# Designing an antibody against a DUF503 domain-containing protein

The target is a DUF503 domain-containing protein from the Terrabacteria group: MPAFVGLLTIDLQIPGASTLKQKRSAVKSLRERLVRQFSASVAETDQLDDPRRATLAVACVSGDKKHVEKVLANIEAAACRDRDVIVEGAFAEIL

The starting antibody Fv, numbered sequentially along each chain, is: VH: QVQLQQSGAELMKPGASVKISCKATGYDLFDGPLEWVKQRPGHGLEWIGEIFPIFGNVHYNEKFKGKATFTADKSSNTAYMQLSSLTSEDSAVYYCARLLAAITEAESYWGQGTSVTVSS VL: DIKMTQSPSSMYASLGERVTITCKASQDVRKLLNWFQQKPGKSPKTLIYRGSKLEDGVPSRFSGSGSGQDYSLTISSLEYEDMGIYYCLQAHGQHSTFGSGTKLEIK

Here is the predicted structure of the unmutated complex.
Amino acid sequence: MPAFVGLLTIDLQIPGASTLKQKRSAVKSLRERLVRQFSASVAETDQLDDPRRATLAVACVSGDKKHVEKVLANIEAAACRDRDVIVEGAFAEIL
Amino acid sequence: QVQLQQSGAELMKPGASVKISCKATGYDLFDGPLEWVKQRPGHGLEWIGEIFPIFGNVHYNEKFKGKATFTADKSSNTAYMQLSSLTSEDSAVYYCARLLAAITEAESYWGQGTSVTVSS
Amino acid sequence: DIKMTQSPSSMYASLGERVTITCKASQDVRKLLNWFQQKPGKSPKTLIYRGSKLEDGVPSRFSGSGSGQDYSLTISSLEYEDMGIYYCLQAHGQHSTFGSGTKLEIK
Repeated sequence: MPAFVGLLTIDLQIPGASTLKQKRSAVKSLRERLVRQFSASVAETDQLDDPRRATLAVACVSGDKKHVEKVLANIEAAACRDRDVIVEGAFAEIL
Repeated sequence: QVQLQQSGAELMKPGASVKISCKATGYDLFDGPLEWVKQRPGHGLEWIGEIFPIFGNVHYNEKFKGKATFTADKSSNTAYMQLSSLTSEDSAVYYCARLLAAITEAESYWGQGTSVTVSS
Repeated sequence: DIKMTQSPSSMYASLGERVTITCKASQDVRKLLNWFQQKPGKSPKTLIYRGSKLEDGVPSRFSGSGSGQDYSLTISSLEYEDMGIYYCLQAHGQHSTFGSGTKLEIK
């Protein structure tokens, strides 16, 4: 049975942050919530030195390709519910 | 054709519980969140909460915590809302709705509504 | 929770008239604001999402604008079929809040 790995890249603005510490606090909160709610692997992977922007990478693995796609779509919708960030864009792919 | 089909009208006694169903056809209910909305006669719309069916994550309006419970069943592609300890203030039309599953989705869908009447 | 102040609560307007309905949020909702129309006896229908984006199948006479705390729905030229009740909904954060509604009547 094949394993499918999905990757979701989420581009964020953090308009309430003016320092890297403030940005990292908002991003950490979101990351931890997404991990808790969806049992996914989540990391900040780009724009690490920009206090107002972040890029999150989300990974999910399953033997069911459609399940991976659904989990990633739900994580994107949940990220849009966060009060401290603005989701500027998102891109999902199966590796 | 996407459709959200809700269960029929309910006449209930105070103190009872009711379970309203919302069956999705034309799309997979588990692809994104589903919203529940209340509308009392002569009143506006009131957001009850939402469920992410894929893992059962819920967000409730604080007013409805302990009143409403959301569930979903994958095999029947159906969501449910249970209302407990009914009073006359629970008499309303209740809607399920798929409003936004992702930031790029342009289409939304509303159920036809389920009337719940609580009488003494 | 974020409070939504919708105005007016009701209004009368003539066919062909430009109509504007407003919603003010108690805090910045980052354009995560939708507009709905409800005709008597019917389920609500989505008109505008994310502040200004028109839902598929909605006539182009409808438009949404605004940012931050202040949002407006405009009907450029009122038609008889536009009669009904209009609601805004903020979707910022984990909880959503509807505005109180605007009843639009013609003549």

All structures and binding outcomes here are predictions from computed models, not measurements.

## Around target N74 and R81

What happens with G to D at heavy-chain position 32, in CDR-H1? Predicted affinity falls sharply against the starting design, our first reference. The glycine only grazes target N74, and the candidate has no reliable pose. There may be little room for a charged side chain here.

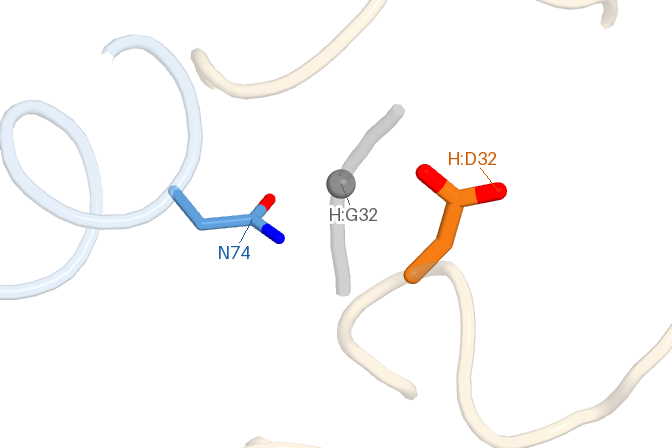
Heavy-chain G to D at position 32 near target N74, with the old side chain gray, the new one orange and target residues blue. Only one of the repeated predictions is pictured each time, with dashes for its possible hydrogen bonds; a bond that most other predictions lack is treated as absent in the text.

How about two light-chain changes, R to I at position 50 in CDR-L2 and G to Q at position 93 in CDR-L3? Again, predicted affinity falls steeply. Light-chain R50 hardly reaches target V87, while G93 hydrogen-bonds to target R81 through its backbone. Glutamine might disturb that backbone's shape, but with paired changes and no dependable pose, the cause stays open.

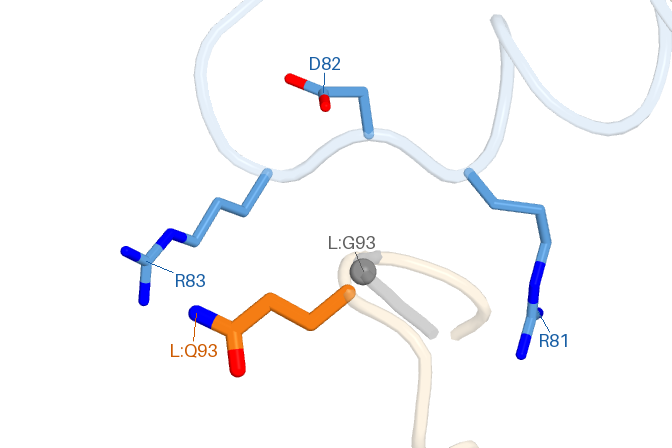
Light-chain G to Q at position 93, with target R81, D82 and R83.

Does I to L at heavy-chain position 54, in CDR-H2, matter? Predicted affinity plainly falls. The isoleucine rests against target F38, H67, K70, V71 and N74, whereas the leucine candidate cannot be placed with confidence. Both residues are hydrophobic, so this helical surface may care where the side chain branches.

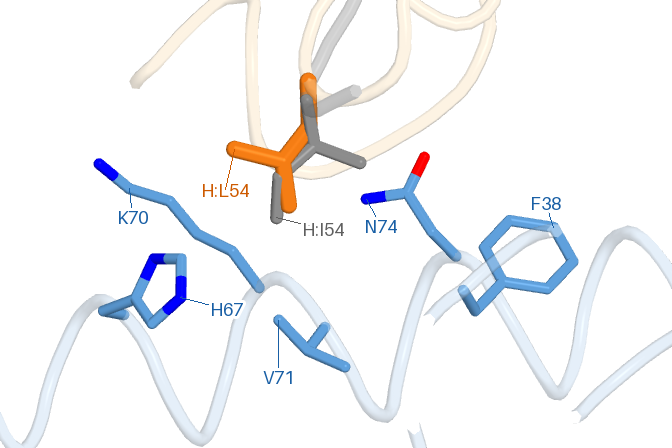
Heavy-chain I to L at position 54, with target F38, H67, K70, V71 and N74.

## Near target E76 and I86

What comes of T to R at heavy-chain position 104, in CDR-H3, with R to Y at light-chain position 30, in CDR-L1? Predicted affinity rises sharply, and this candidate becomes the reference. The threonine makes no lasting contact, while the arginine brushes target E76 and A90, bringing positive charge near an acid. The tyrosine lies against target P15 and I86 as its predecessor did, and a ring may suit these nonpolar partners better.

Elsewhere, heavy-chain H59 meets target R81, heavy-chain I54 leaves target H67, and hydrogen bonds from heavy-chain N57 and light-chain H92 disappear. Neither change can take the credit alone.

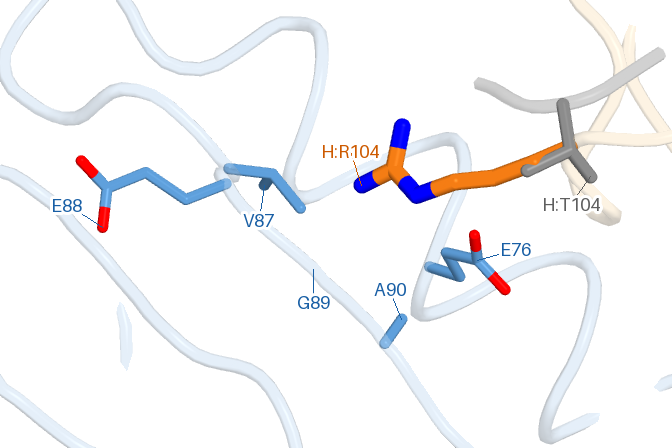
Heavy-chain T to R at position 104, with target E76, V87, E88, G89 and A90.

## The helical face by target F38 and A77

Suppose the heavy chain takes F to Y at position 52, in CDR-H2, and A to T at position 101, in CDR-H3? Predicted affinity holds about level, so the reference stays. The tyrosine keeps phenylalanine's contacts with target A77 and A78 and adds N74. The threonine skims target C80 and R81, where alanine had no steady partner. Keeping a ring at position 52 appears to preserve the fit.

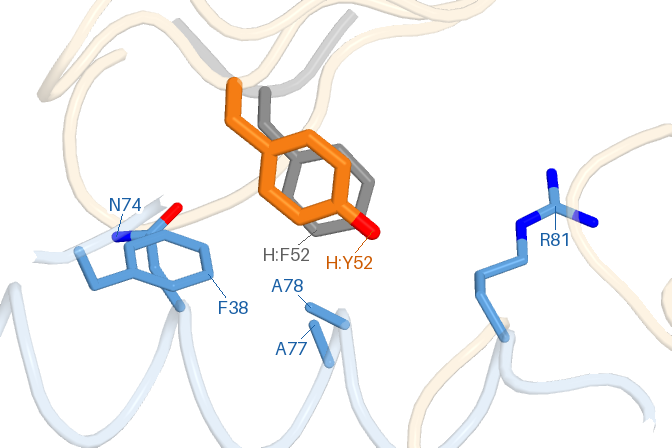
Heavy-chain F to Y at position 52, with target F38, N74, A77, A78 and R81.

What does N to I at heavy-chain position 57, in CDR-H2, do? Predicted affinity clearly rises, making this the new reference. Asparagine only grazes target Q37 and F38, but isoleucine settles against both, plausibly because a hydrocarbon side chain suits the F38 ring. Heavy-chain F55 and I103 also pick up target V71 and V87 respectively, and light-chain H92 regains its bond to the target R83 backbone, while heavy-chain H59 leaves target R81.

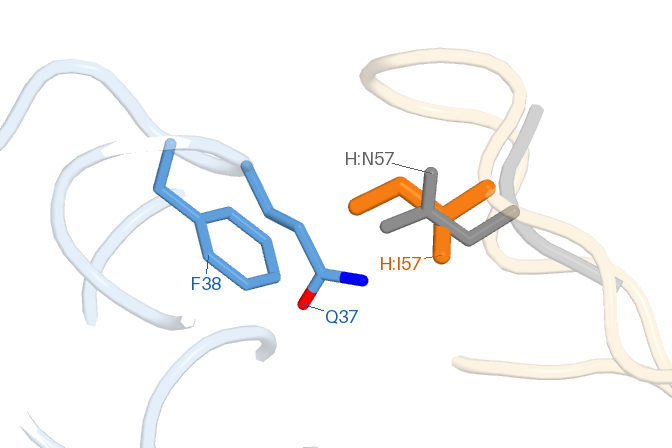
Heavy-chain N to I at position 57, with target Q37 and F38.

And F to M at heavy-chain position 52? The result is a large fall in predicted affinity. Methionine retains target N74, A77 and A78 and even reaches F38, though light-chain A91 loses its backbone bond to target R81. These contacts hardly explain so large a drop. Since the tyrosine candidate held level, a flat, rigid ring may be what fits over the small alanines.

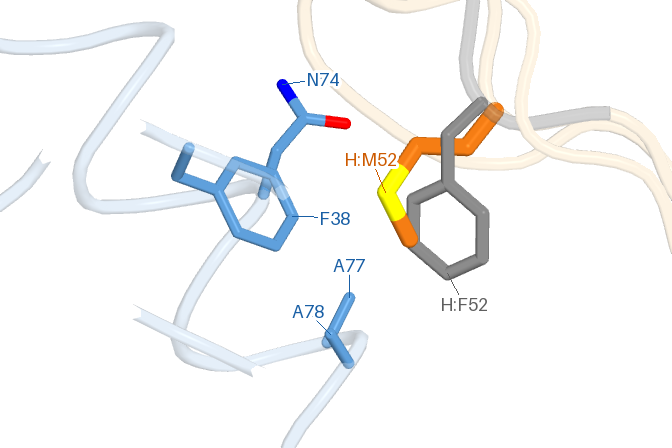
Heavy-chain F to M at position 52, with target F38, N74, A77 and A78.

## Around target K70, R81 and V87

How does CDR-H1 respond to heavy-chain D to R at position 28 and G to M at position 32? Predicted affinity falls far below the reference, and no trustworthy pose emerges. The aspartate forms a salt bridge with target K70, which arginine would be expected to repel. Methionine may also crowd the spot beside target N74, as aspartate may have done there. Either could be responsible.

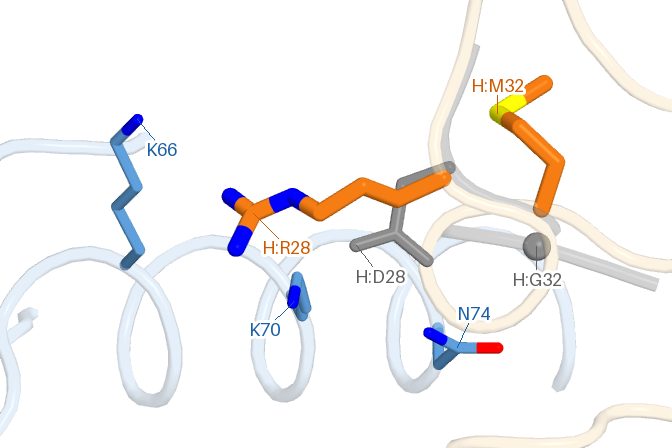
Heavy-chain D to R at position 28 and G to M at position 32, laid onto the earlier design's pose, with target K66, K70 and N74.

What about heavy-chain P to V at position 33, in CDR-H1, plus E to Y at position 50, in CDR-H2? Predicted affinity falls heavily. In the reference, the proline sits against target A77 and the glutamate pairs with target R81. The candidate's pose is uncertain, but losing a complementary charge and a loop-stiffening proline could both be costly.

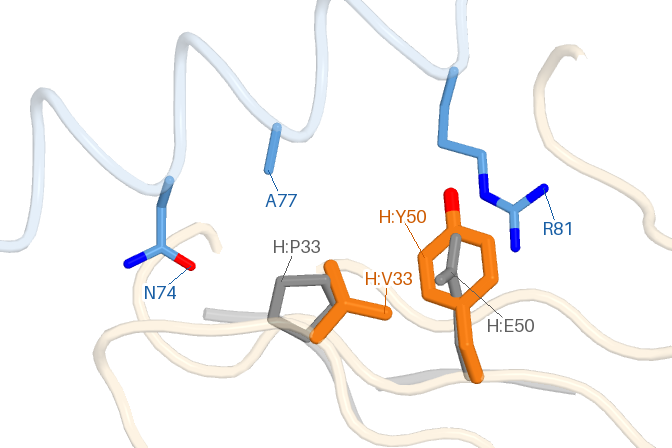
Heavy-chain E to Y at position 50 and P to V at position 33, laid onto the earlier design's pose, with target N74, A77 and R81.

Where do F to V at heavy-chain position 55, in CDR-H2, and H to S at light-chain position 92, in CDR-L3, lead? They bring a steep fall in predicted affinity. Phenylalanine spans target F38 and V71, but valine reaches only F38. Histidine lies against target R83 and bonds to its backbone, whereas serine merely brushes target C80 and I86.

Heavy-chain I57 also loses target F38, and light-chain A91 and Q94 lose backbone bonds to target R81. Despite a new contact between heavy-chain D31 and target K70, the smaller residues seem to loosen both patches.

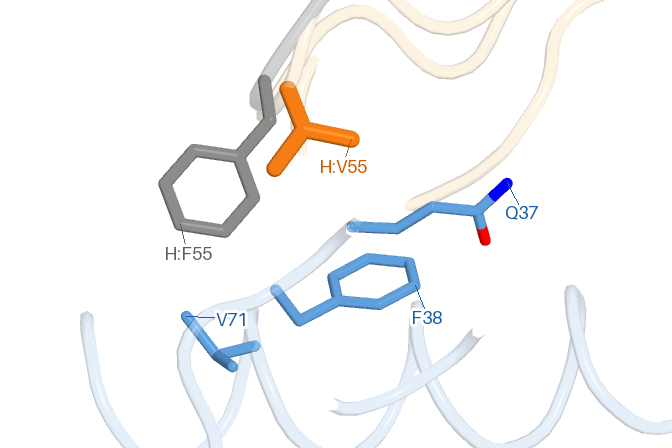
Heavy-chain F to V at position 55, with target Q37, F38 and V71.

What follows from I to L at heavy-chain position 103, in CDR-H3, with A to L at light-chain position 91, in CDR-L3? Predicted affinity barely moves, and the reference is kept. The isoleucine contacts target E76, V87 and E88, with a backbone bond to E76. Its replacement lies against V87 and G89 instead, suggesting that this strand accepts either hydrophobic shape. Light-chain position 91 still bonds to target R81 through its backbone, which leucine also supplies.

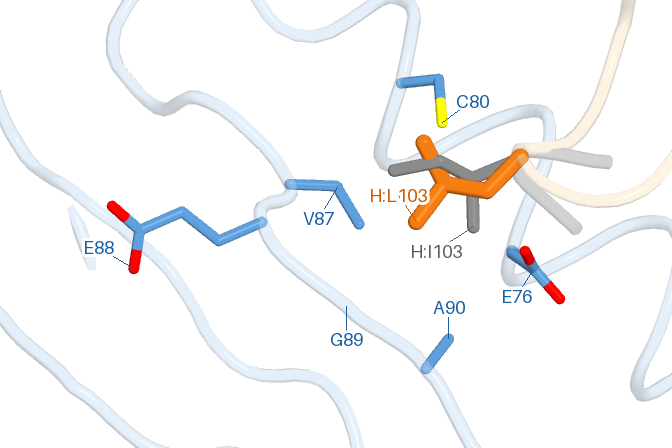
Heavy-chain I to L at position 103, with target E76, C80, V87, E88, G89 and A90.

## The acids of CDR-H1

What is the effect of heavy-chain D to N at position 28 alongside D to E at position 31? Predicted affinity falls a long way. The neutral asparagine scarcely touches target K70, and the salt bridge is gone. The glutamate lies against K70 but lacks the backbone bond that D31 makes to target N74. An acid at position 31 apparently cannot make up for these losses.

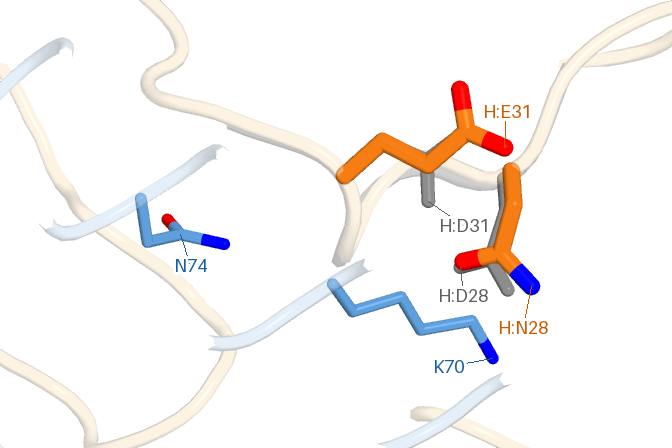
Heavy-chain D to E at position 31 and D to N at position 28, with target K70 and N74.

And D to A at heavy-chain position 31 on its own? Predicted affinity is essentially unchanged, so the reference stands. Alanine preserves the backbone bond to target N74, suggesting that this acid is dispensable. That points toward heavy-chain D28 in the previous result, although the longer glutamate could have done harm of its own.

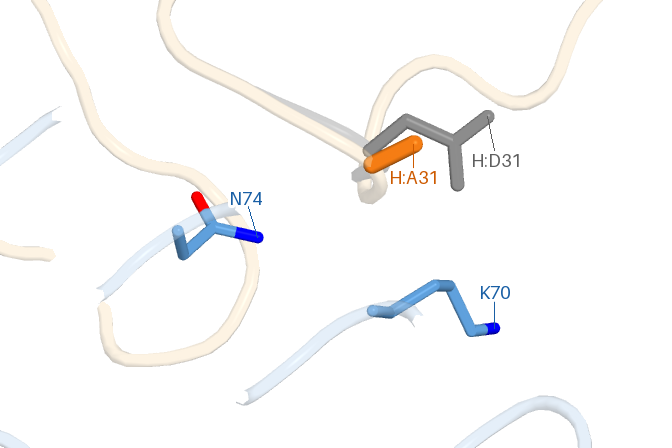
Heavy-chain D to A at position 31, with target K70 and N74.

## CDR-H2 and the CDR3 loops

How does I to R at heavy-chain position 57 fare with S to T at light-chain position 96, in CDR-L3? Predicted affinity falls sharply. The reference isoleucine covers target Q37 and F38, and the serine hydrogen-bonds to target R81. Arginine would put charge on a hydrophobic contact, and threonine's extra methyl might crowd R81, but the candidate has no reliable pose to distinguish these ideas.

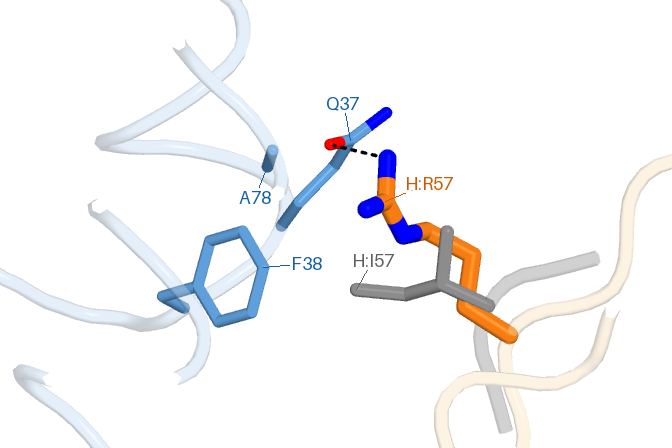
Heavy-chain I to R at position 57, with target Q37, F38 and A78.

What if the heavy chain takes I to G at position 57 and R to I at position 104? The fall in predicted affinity is large. Glycine gives up target Q37 and F38. In the current reference, the arginine forms a salt bridge with target E76. Isoleucine trades this for a backbone bond to E76 and packing against E76, A90, F91 and A92.

Heavy-chain F52 and F55 also shift partners, and light-chain A91 loses its bond to target R81. The new packing apparently fails to offset the combined losses.

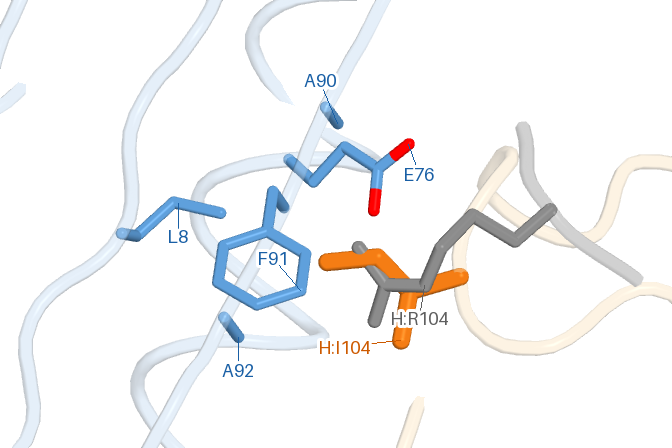
Heavy-chain R to I at position 104, with target L8, E76, A90, F91 and A92.

What does A to T at heavy-chain position 101 do alone? Predicted affinity stays about the same, and the change is not kept. Alanine has no steady contact, and threonine only skims target A77, C80 and R81, probably too lightly to matter.

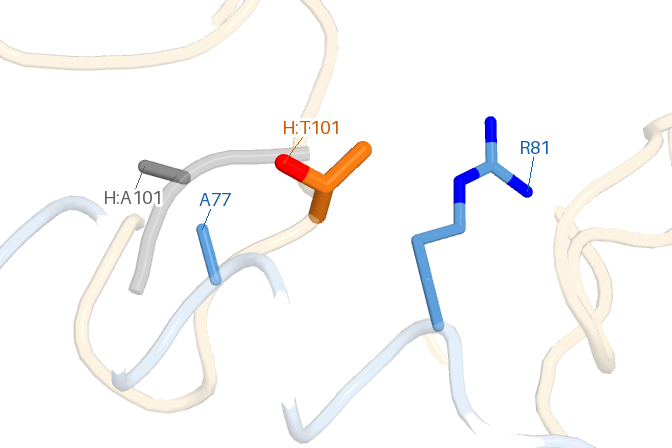
Heavy-chain A to T at position 101, with the old binder laid onto the new pose and target A77 and R81 drawn.

## What the target favors

The best design carries heavy-chain N to I at position 57, heavy-chain T to R at position 104 and light-chain R to Y at position 30. Its interface is modelled with confidence, and its predicted affinity is far above the start's.

Its sequence is: VH: QVQLQQSGAELMKPGASVKISCKATGYDLFDGPLEWVKQRPGHGLEWIGEIFPIFGIVHYNEKFKGKATFTADKSSNTAYMQLSSLTSEDSAVYYCARLLAAIREAESYWGQGTSVTVSS VL: DIKMTQSPSSMYASLGERVTITCKASQDVYKLLNWFQQKPGKSPKTLIYRGSKLEDGVPSRFSGSGSGQDYSLTISSLEYEDMGIYYCLQAHGQHSTFGSGTKLEIK

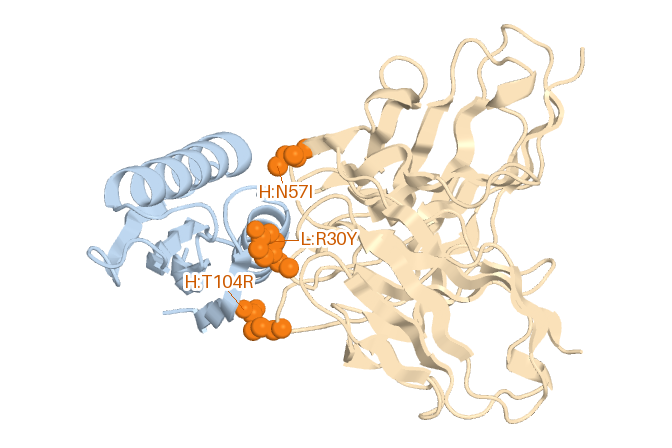
The whole final complex, with the target pale blue, the binder pale orange and side chains that differ from the start as orange spheres.

On the target's helical face, the predictions favor hydrophobic heavy-chain residues: an aromatic ring at position 52, isoleucine at 54 and 57, and F55 across target F38 and V71. They also favor complementary charges, with heavy-chain D28 facing target K70, heavy-chain E35 and E50 facing target R81, and heavy-chain R104 facing target E76. Light-chain Y30 covers target P15 and I86, while CDR-L3 holds target R81 and R83 through hydrogen bonds. Much of this rests on paired changes, and heavy-chain E35 is never varied.

Heavy-chain positions 31, 101 and 103 and light-chain position 91 appear to allow some freedom. The predictions argue against replacing heavy-chain G32, putting methionine at heavy-chain position 52 or leucine at 54, and, less certainly, removing salt bridges, shrinking the hydrophobic contacts or disturbing the light-chain loop around target R81.